The target is the bacterial flagellar assembly factor FliW: MKVDTKYFGEIEIGEEKILHFPQGLFGFDEYKDFTILYDNEEEGEPFFSWLQCVTEKSLAFPIVNPFKIREDYDPIVEDALLEPIGDCKPDELLVFLLATVPSDPKKASVNMKAPLVINTVNRRGMQLIVENEDYEIRHMIIKEKD

The starting antibody Fv, with heavy (H:) and light (L:) chains each numbered sequentially: VH: QVQLVQSGAEVKKPGASVKVSCKASGYTDDIYILSWVRQAPGQGLEWMGVILDEEITPYAQKLQGRVTMTTDTSTSTAYMELRSLRSDDTAVYYCARVNEYHLDVWGQGTTVTVSS VL: DIQMTQSPSSLSASVGDRVTITCRASEDIYNQLSWYQQKPGKAPKLLIYAADKLYTGVPSRFSGSGSGTDFTLTISSLQPEDFATYYCQQYESRKTFGQGTKLEIK

The predicted pose of the binder on its target:
Amino acid sequence: MKVDTKYFGEIEIGEEKILHFPQGLFGFDEYKDFTILYDNEEEGEPFFSWLQCVTEKSLAFPIVNPFKIREDYDPIVEDALLEPIGDCKPDELLVFLLATVPSDPKKASVNMKAPLVINTVNRRGMQLIVENEDYEIRHMIIKEKD
Amino acid sequence: QVQLVQSGAEVKKPGASVKVSCKASGYTDDIYILSWVRQAPGQGLEWMGVILDEEITPYAQKLQGRVTMTTDTSTSTAYMELRSLRSDDTAVYYCARVNEYHLDVWGQGTTVTVSS
Amino acid sequence: DIQMTQSPSSLSASVGDRVTITCRASEDIYNQLSWYQQKPGKAPKLLIYAADKLYTGVPSRFSGSGSGTDFTLTISSLQPEDFATYYCQQYESRKTFGQGTKLEIK
Repeated sequence: MKVDTKYFGEIEIGEEKILHFPQGLFGFDEYKDFTILYDNEEEGEPFFSWLQCVTEKSLAFPIVNPFKIREDYDPIVEDALLEPIGDCKPDELLVFLLATVPSDPKKASVNMKAPLVINTVNRRGMQLIVENEDYEIRHMIIKEKD
Repeated sequence: QVQLVQSGAEVKKPGASVKVSCKASGYTDDIYILSWVRQAPGQGLEWMGVILDEEITPYAQKLQGRVTMTTDTSTSTAYMELRSLRSDDTAVYYCARVNEYHLDVWGQGTTVTVSS
Repeated sequence: DIQMTQSPSSLSASVGDRVTITCRASEDIYNQLSWYQQKPGKAPKLLIYAADKLYTGVPSRFSGSGSGTDFTLTISSLQPEDFATYYCQQYESRKTFGQGTKLEIK
């Protein structure tokens, strides 16, 4: 299908790359269908990817692989909370963190408390709040060095 | 306990703009997404939009082009600006914290009156 | 847009009464419904989310039920502080509120 995107123009996306979020994202419940885009001009894996809404060109959420923030990222989630995305094994789940990238890049942060979780078997995703007490909503990406 | 405290009442003329502030106090480290809702006199509640950050701020379709929502994380304050005011914009304007998909902490409301 | 229709628009009841307010969605919203209470001059307060989940600190005399298109808020024994306007809100697609139900003292 053809998708108008915020940063990559009009692109052709296969149906197997469409992710369905039955509840949308927190505060963004209207927007249910997304695809993941990234800039492949950099060598290696990019730090940011984009969760692009397929029905709204202007809506793209920057996302980060949680292990780029913390190698031991381990969200604590009650299994019952995962019902909207159906049954799956833990190794069938894909996890991303939402980033906030303001005009001052030193203030960029990730939300470690409310990750996106995707069931890769059925391509359904959701956002949920994890029980880890030390995970922050505004975890700063750029830290000062001593 | 989290509280949202809004700026005071405003009286405006048609064609002007209004900027309402919403400051979080108390235990504020978990305020992340805010929504704005308004209520015309004697009417029900109307959703206006939601803000995650200045790049991700979907608005209600009827307000698109007239409304801007911003945040200042250093002061834990959010702002809603409504431009080109009309008499039917007279309402109480609320900010509210989005907890998952519902609005669990509300500001006290800001009355905006638009009259000639 | 998903339209939310509340019934009744207003009702009068006495302290101790059992009160039922209904909300109907124009399309299937599964369990994606919240109930809010609003007293005059005050901001709304969340009572129920996910159709039947009681929000923290809300008295147990409040309960919600329903799924799909038909939903009910019940107050099992009305108290003086319960006289208010009640709104349902769906969050399946674009957040929309019902028109409100005003509950008055008889």

All structures and binding outcomes here come from computation, not measurement.

## Mutant 1

The H:Asp29→Glu + H:Tyr32→Ile + L:Tyr91→His variant was predicted to be a much stronger binder than the start, and became the working design. L:His91 hydrogen-bonded to FliW Asp29, which the tyrosine had only grazed. H:Ile32 kept the packing against target Ile137 and added Arg138, while H:Glu29 only brushed those two. The credit could not be divided among the swaps.

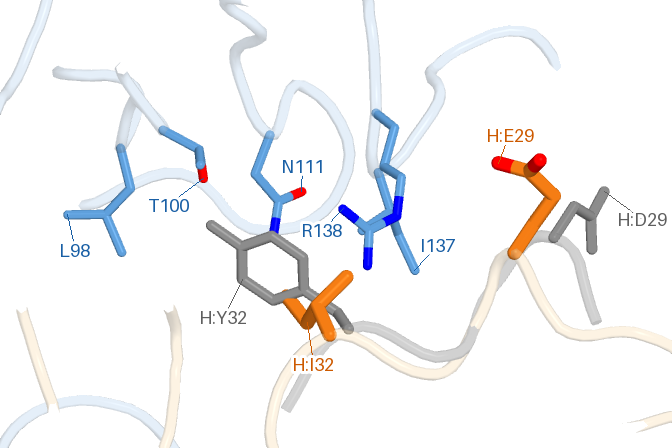
H:Tyr32→Ile and H:Asp29→Glu near FliW Ile137 and Arg138, with old side chains gray, new ones orange and target residues blue. The close-ups each come from a single predicted structure, whose polar contacts are dashed; the text goes by what most predictions agree on, which may be fewer bonds.

## Mutant 2

For H:Asp30→Lys, the predicted verdict was strongly unfavorable. Either side chain just grazed FliW Ile137, but elsewhere H:Glu55 lost its salt bridge to target Lys6, and H:Ile33 left target Phe28. A positive charge may be unwelcome so near the target's Arg138, though the local contacts did not explain the drop.

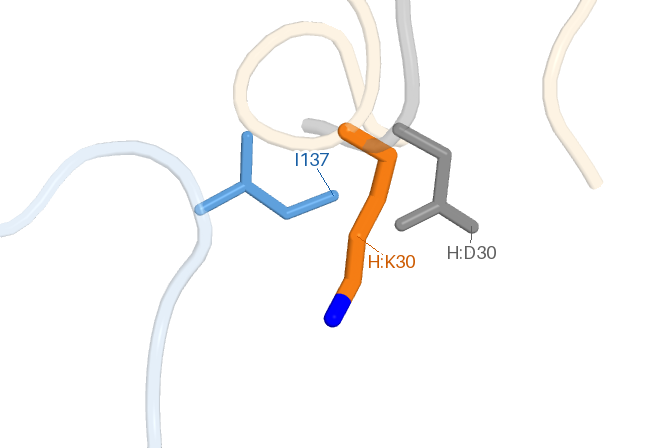
H:Asp30→Lys beside FliW Ile137.

## Mutant 3

After H:Glu100→Lys, modelled affinity stayed level with the working design, and the swap was not kept. Both residues packed against FliW Phe26 and Ile129 and made a backbone hydrogen bond with Gly27. The aliphatic stem and main chain probably mattered more than the charge.

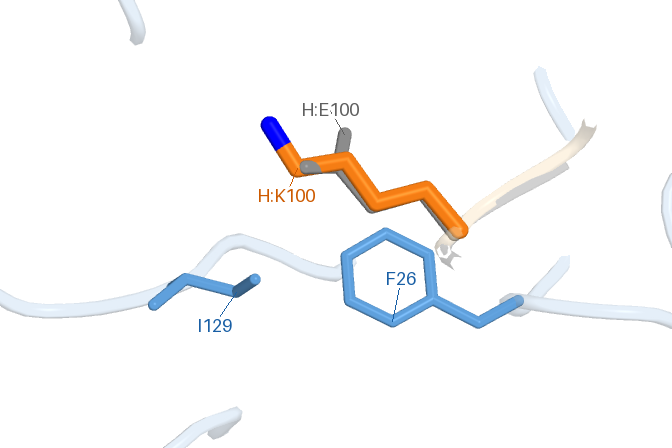
H:Glu100→Lys with FliW Phe26 and Ile129.

## Mutant 4

H:Tyr101→Leu made predicted binding far weaker. This CDR-H3 tyrosine had rested against FliW Gln23, Leu25, Phe26 and Asp29, hydrogen-bonding to the backbone of Gln23 and Gly24. With leucine, the complex could not be modelled reliably, suggesting that the ring and its hydroxyl anchored the binder on this loop.

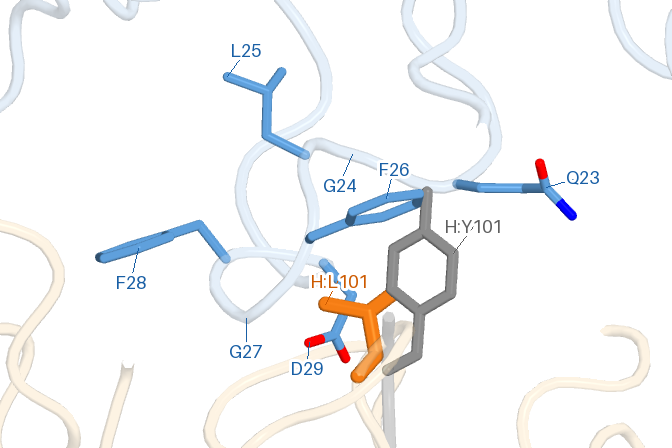
H:Tyr101→Leu, laid onto the earlier design's pose, with FliW Gln23 through Asp29.

## Mutant 5

For L:Ser93→Gly, binding was expected to rise, and this became the working design. Serine had skimmed FliW Glu30, and glycine skimmed both Asp29 and Glu30. Next door, L:Arg94 traded a backbone hydrogen bond to that glutamate for a salt bridge. Glycine may have let CDR-L3 settle better against the acidic patch.

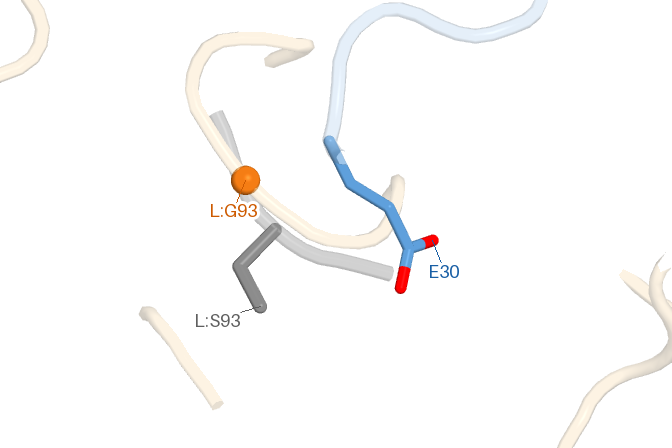
L:Ser93→Gly beside FliW Glu30.

## Mutant 6

The H:Val50→Ile variant was a weaker predicted binder than the working design. Valine packed against FliW Phe28, and isoleucine reached Gly27 as well. The extra methyl group may have crowded the site, but the contacts showed no clear cause.

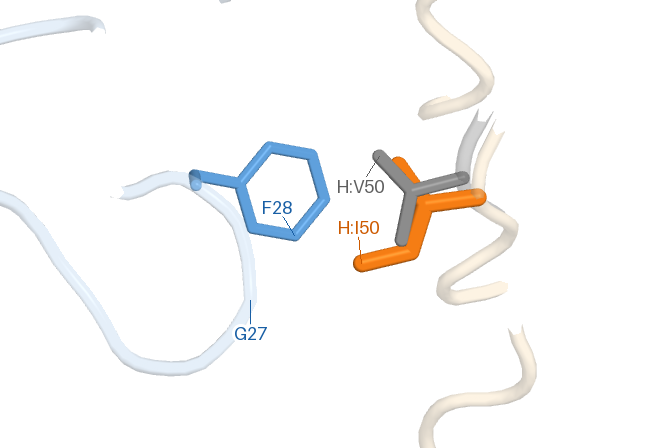
H:Val50→Ile with FliW Gly27 and Phe28.

## Mutant 7

The computed verdict on H:Asp30→Ser + H:Leu52→Phe + H:Ile56→Val was unfavorable. H:Asp30 had been touching FliW Arg138, with a backbone hydrogen bond, whereas serine made no lasting contact. H:Phe52 covered target Phe28 and Phe61 as leucine had, but the shorter H:Val56 lost Phe61. Thinner hydrophobic packing was one plausible cost.

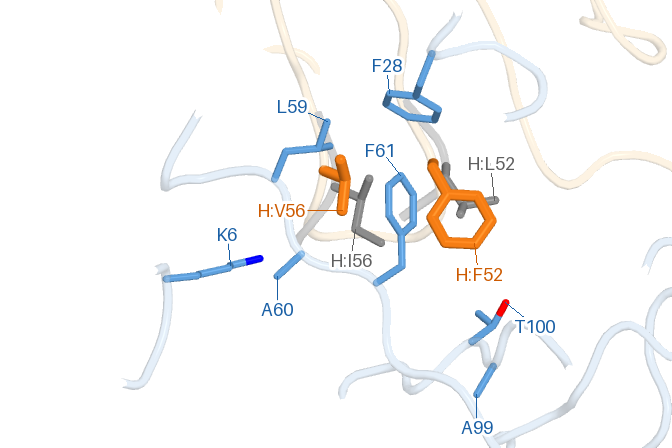
H:Ile56→Val and H:Leu52→Phe around FliW Phe28 and Phe61.

## Mutant 8

Following H:Asp53→Tyr + H:Glu55→Tyr + L:Gly93→Arg, predicted affinity decreased sharply. H:Asp53 had sat lightly by FliW Thr100 and Val101, H:Glu55 had formed a salt bridge with Lys6, and L:Gly93 had bordered Asp29 and Glu30. The mutant gave no trustworthy complex, so added bulk and lost acidic groups were only suspects.

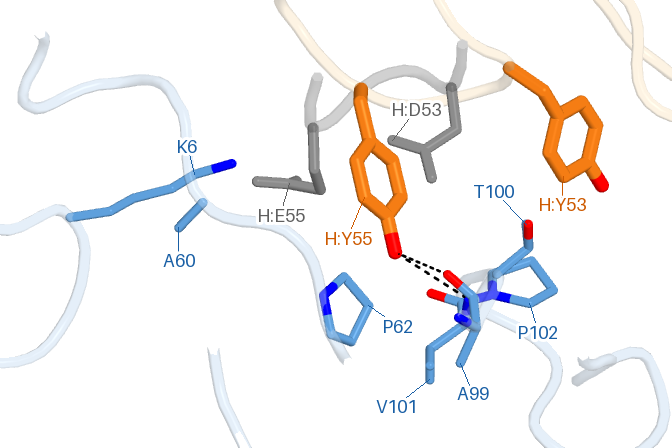
H:Glu55→Tyr and H:Asp53→Tyr near FliW Lys6, Thr100, Val101 and Pro102.

## Mutant 9

H:Ile32→Tyr + H:Pro58→Ser made modelled binding much stronger, giving a new working design. H:Ile32 no longer had a stable contact, while the restored tyrosine spanned FliW Thr100, Asn111, Ile137 and Arg138. H:Ser58 kept proline's packing against target Phe28 and Tyr31 and added a hydrogen bond to Tyr31. H:Asp53 also gained a hydrogen bond to target Thr100, although H:Glu55 let go of Lys6. Neither swap was tested alone.

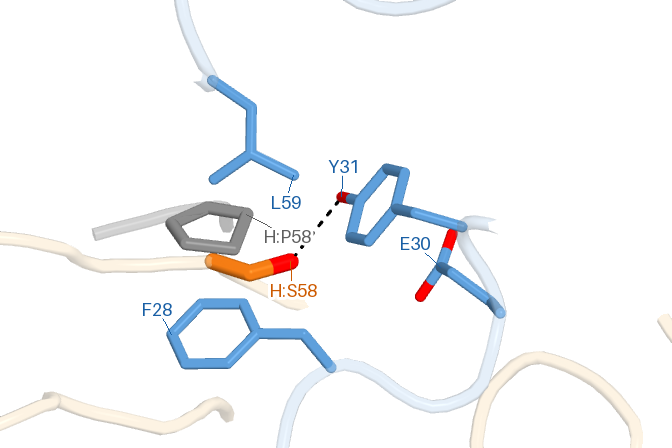
H:Pro58→Ser with FliW Phe28 and Tyr31.

## Mutant 10

With H:Ile56→Asn + H:Glu100→Gln + L:Lys95→Arg, binding was expected to fall. H:Gln100 still lay against FliW Phe26 and Ile129, and L:Arg95 preserved the salt bridge to Asp29. H:Asn56 held target Phe61 but lost Phe28, and H:Asp53 lost its bonds to Thr100 and Arg138. A polar amide between two aromatic rings seemed the likeliest problem.

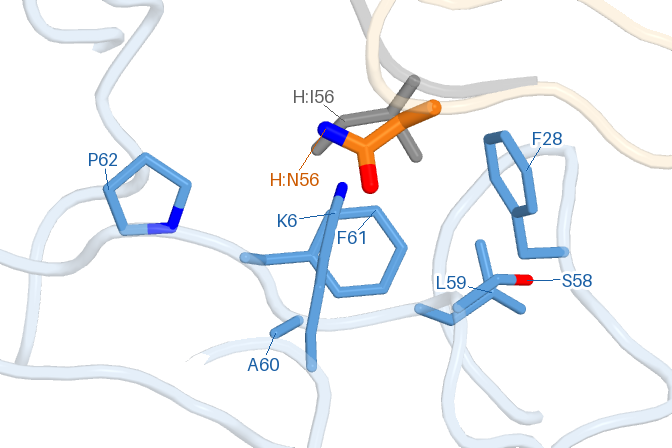
H:Ile56→Asn with FliW Phe28 and Phe61.

## Mutant 11

The H:Leu52→Phe + H:Glu55→Leu + H:Ser58→Asp variant came out weaker than the working design in the prediction. H:Phe52 retained leucine's aromatic partners, and H:Leu55 touched FliW Thr100 where glutamate had touched Pro102. H:Asp58 kept the hydrogen bond to target Tyr31 but put a negative charge near Glu30. Repulsion may have contributed, as may the loss of H:Asp53's hydrogen bond to target Thr100.

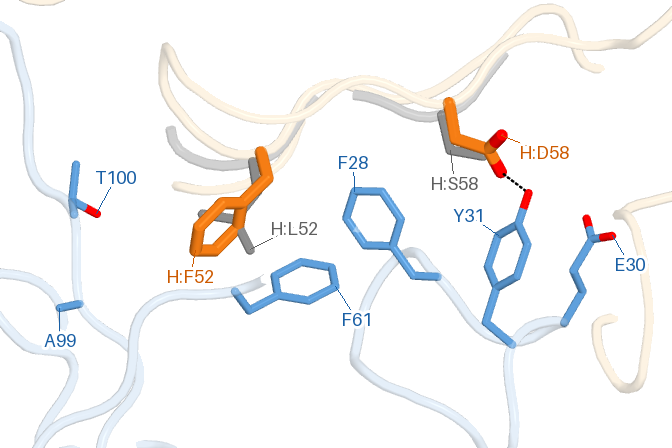
H:Ser58→Asp and H:Leu52→Phe near FliW Phe28, Glu30, Tyr31 and Phe61.

## Mutant 12

For H:Ser58→Thr, the predicted verdict was neutral, so serine stayed. Threonine packed against FliW Phe28 and Tyr31 and added Leu59, but lacked the hydrogen bond to Tyr31. That bond was apparently dispensable, perhaps offset by the extra packing.

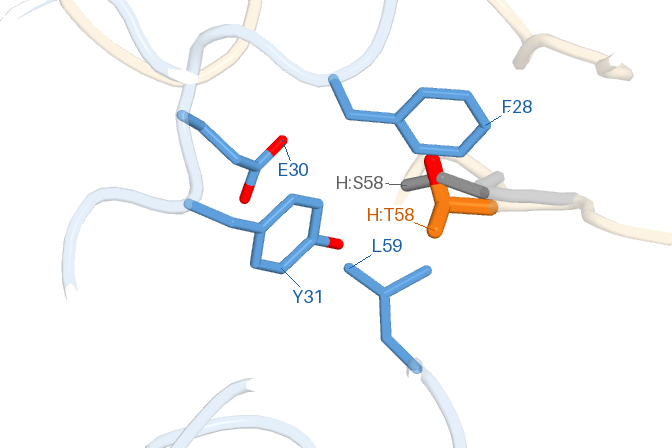
H:Ser58→Thr with FliW Phe28, Tyr31 and Leu59.

## Mutant 13

Computed affinity was maintained with H:Asp30→Gly + L:Arg94→Tyr, and neither swap was adopted. H:Gly30 gave up a marginal contact with FliW Ile137. L:Tyr94 packed against target Glu30 without arginine's salt bridge, while H:Tyr32 exchanged contact with Arg138 for a hydrogen bond to Asn111. Neither original side chain looked essential.

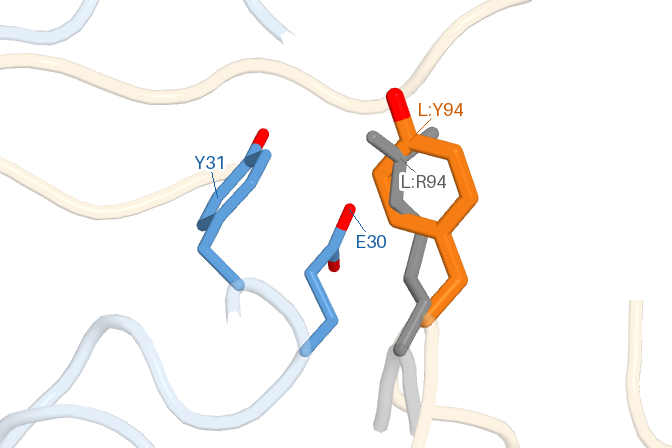
L:Arg94→Tyr beside FliW Glu30 and Tyr31.

## Mutant 14

H:Asn99→Val made no real difference to predicted binding and was left out. Asparagine had hardly reached FliW Ile129, and valine had no consistent partner, as would suit a peripheral position.

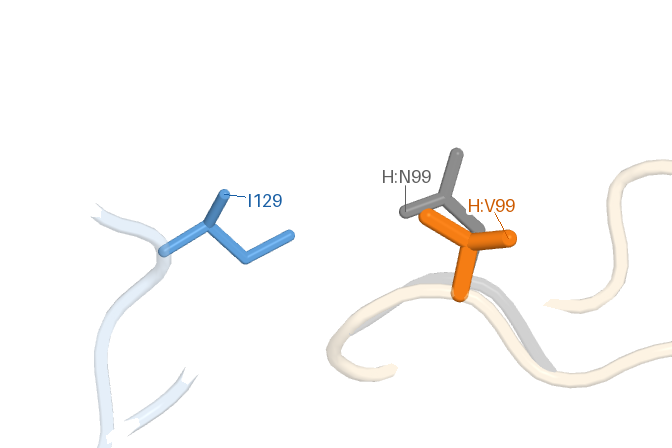
H:Asn99→Val near FliW Ile129.

## The final design and what FliW wants

Mutant 9 was the best overall, predicted to bind far better than the start. Its net changes were H:Asp29→Glu + H:Pro58→Ser + L:Tyr91→His + L:Ser93→Gly.

Final sequence: VH: QVQLVQSGAEVKKPGASVKVSCKASGYTEDIYILSWVRQAPGQGLEWMGVILDEEITSYAQKLQGRVTMTTDTSTSTAYMELRSLRSDDTAVYYCARVNEYHLDVWGQGTTVTVSS VL: DIQMTQSPSSLSASVGDRVTITCRASEDIYNQLSWYQQKPGKAPKLLIYAADKLYTGVPSRFSGSGSGTDFTLTISSLQPEDFATYYCQQHEGRKTFGQGTKLEIK

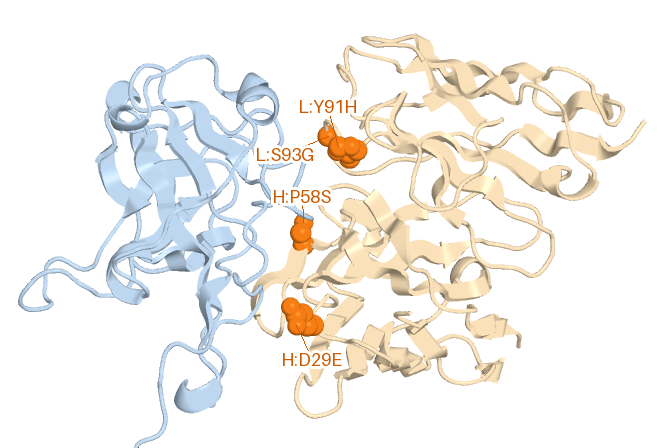
The final complex, with FliW pale blue, the binder pale orange and side chains that differ from the start as orange spheres.

The predictions favored a binder built around FliW's loop from Gln23 to Lys32. H:Tyr101 was the clearest anchor, offering a ring and a hydroxyl. H:Val50, H:Leu52 and H:Ile56 supplied moderately sized hydrophobic side chains for target Phe28 and Phe61, with a small, neutral serine or threonine at H:58 beside Tyr31. H:100 accepted either charge on a long side chain.

On one flank, the favored design covered the target's Thr100 and Arg138 with H:Tyr32 and H:Asp53. On the other, L:His91, L:Lys95 and L:Arg94 met target Asp29 and Glu30, helped by glycine at L:93, while L:Glu92 paired with Lys32.

The predictions argued against lysine at H:30, isoleucine at H:50 and leucine at H:101. Less certainly, since these came in combinations, they disfavored shorter or polar residues at H:56, phenylalanine at H:52, an acid at H:58, and bulky replacements at H:53, H:55 and L:93.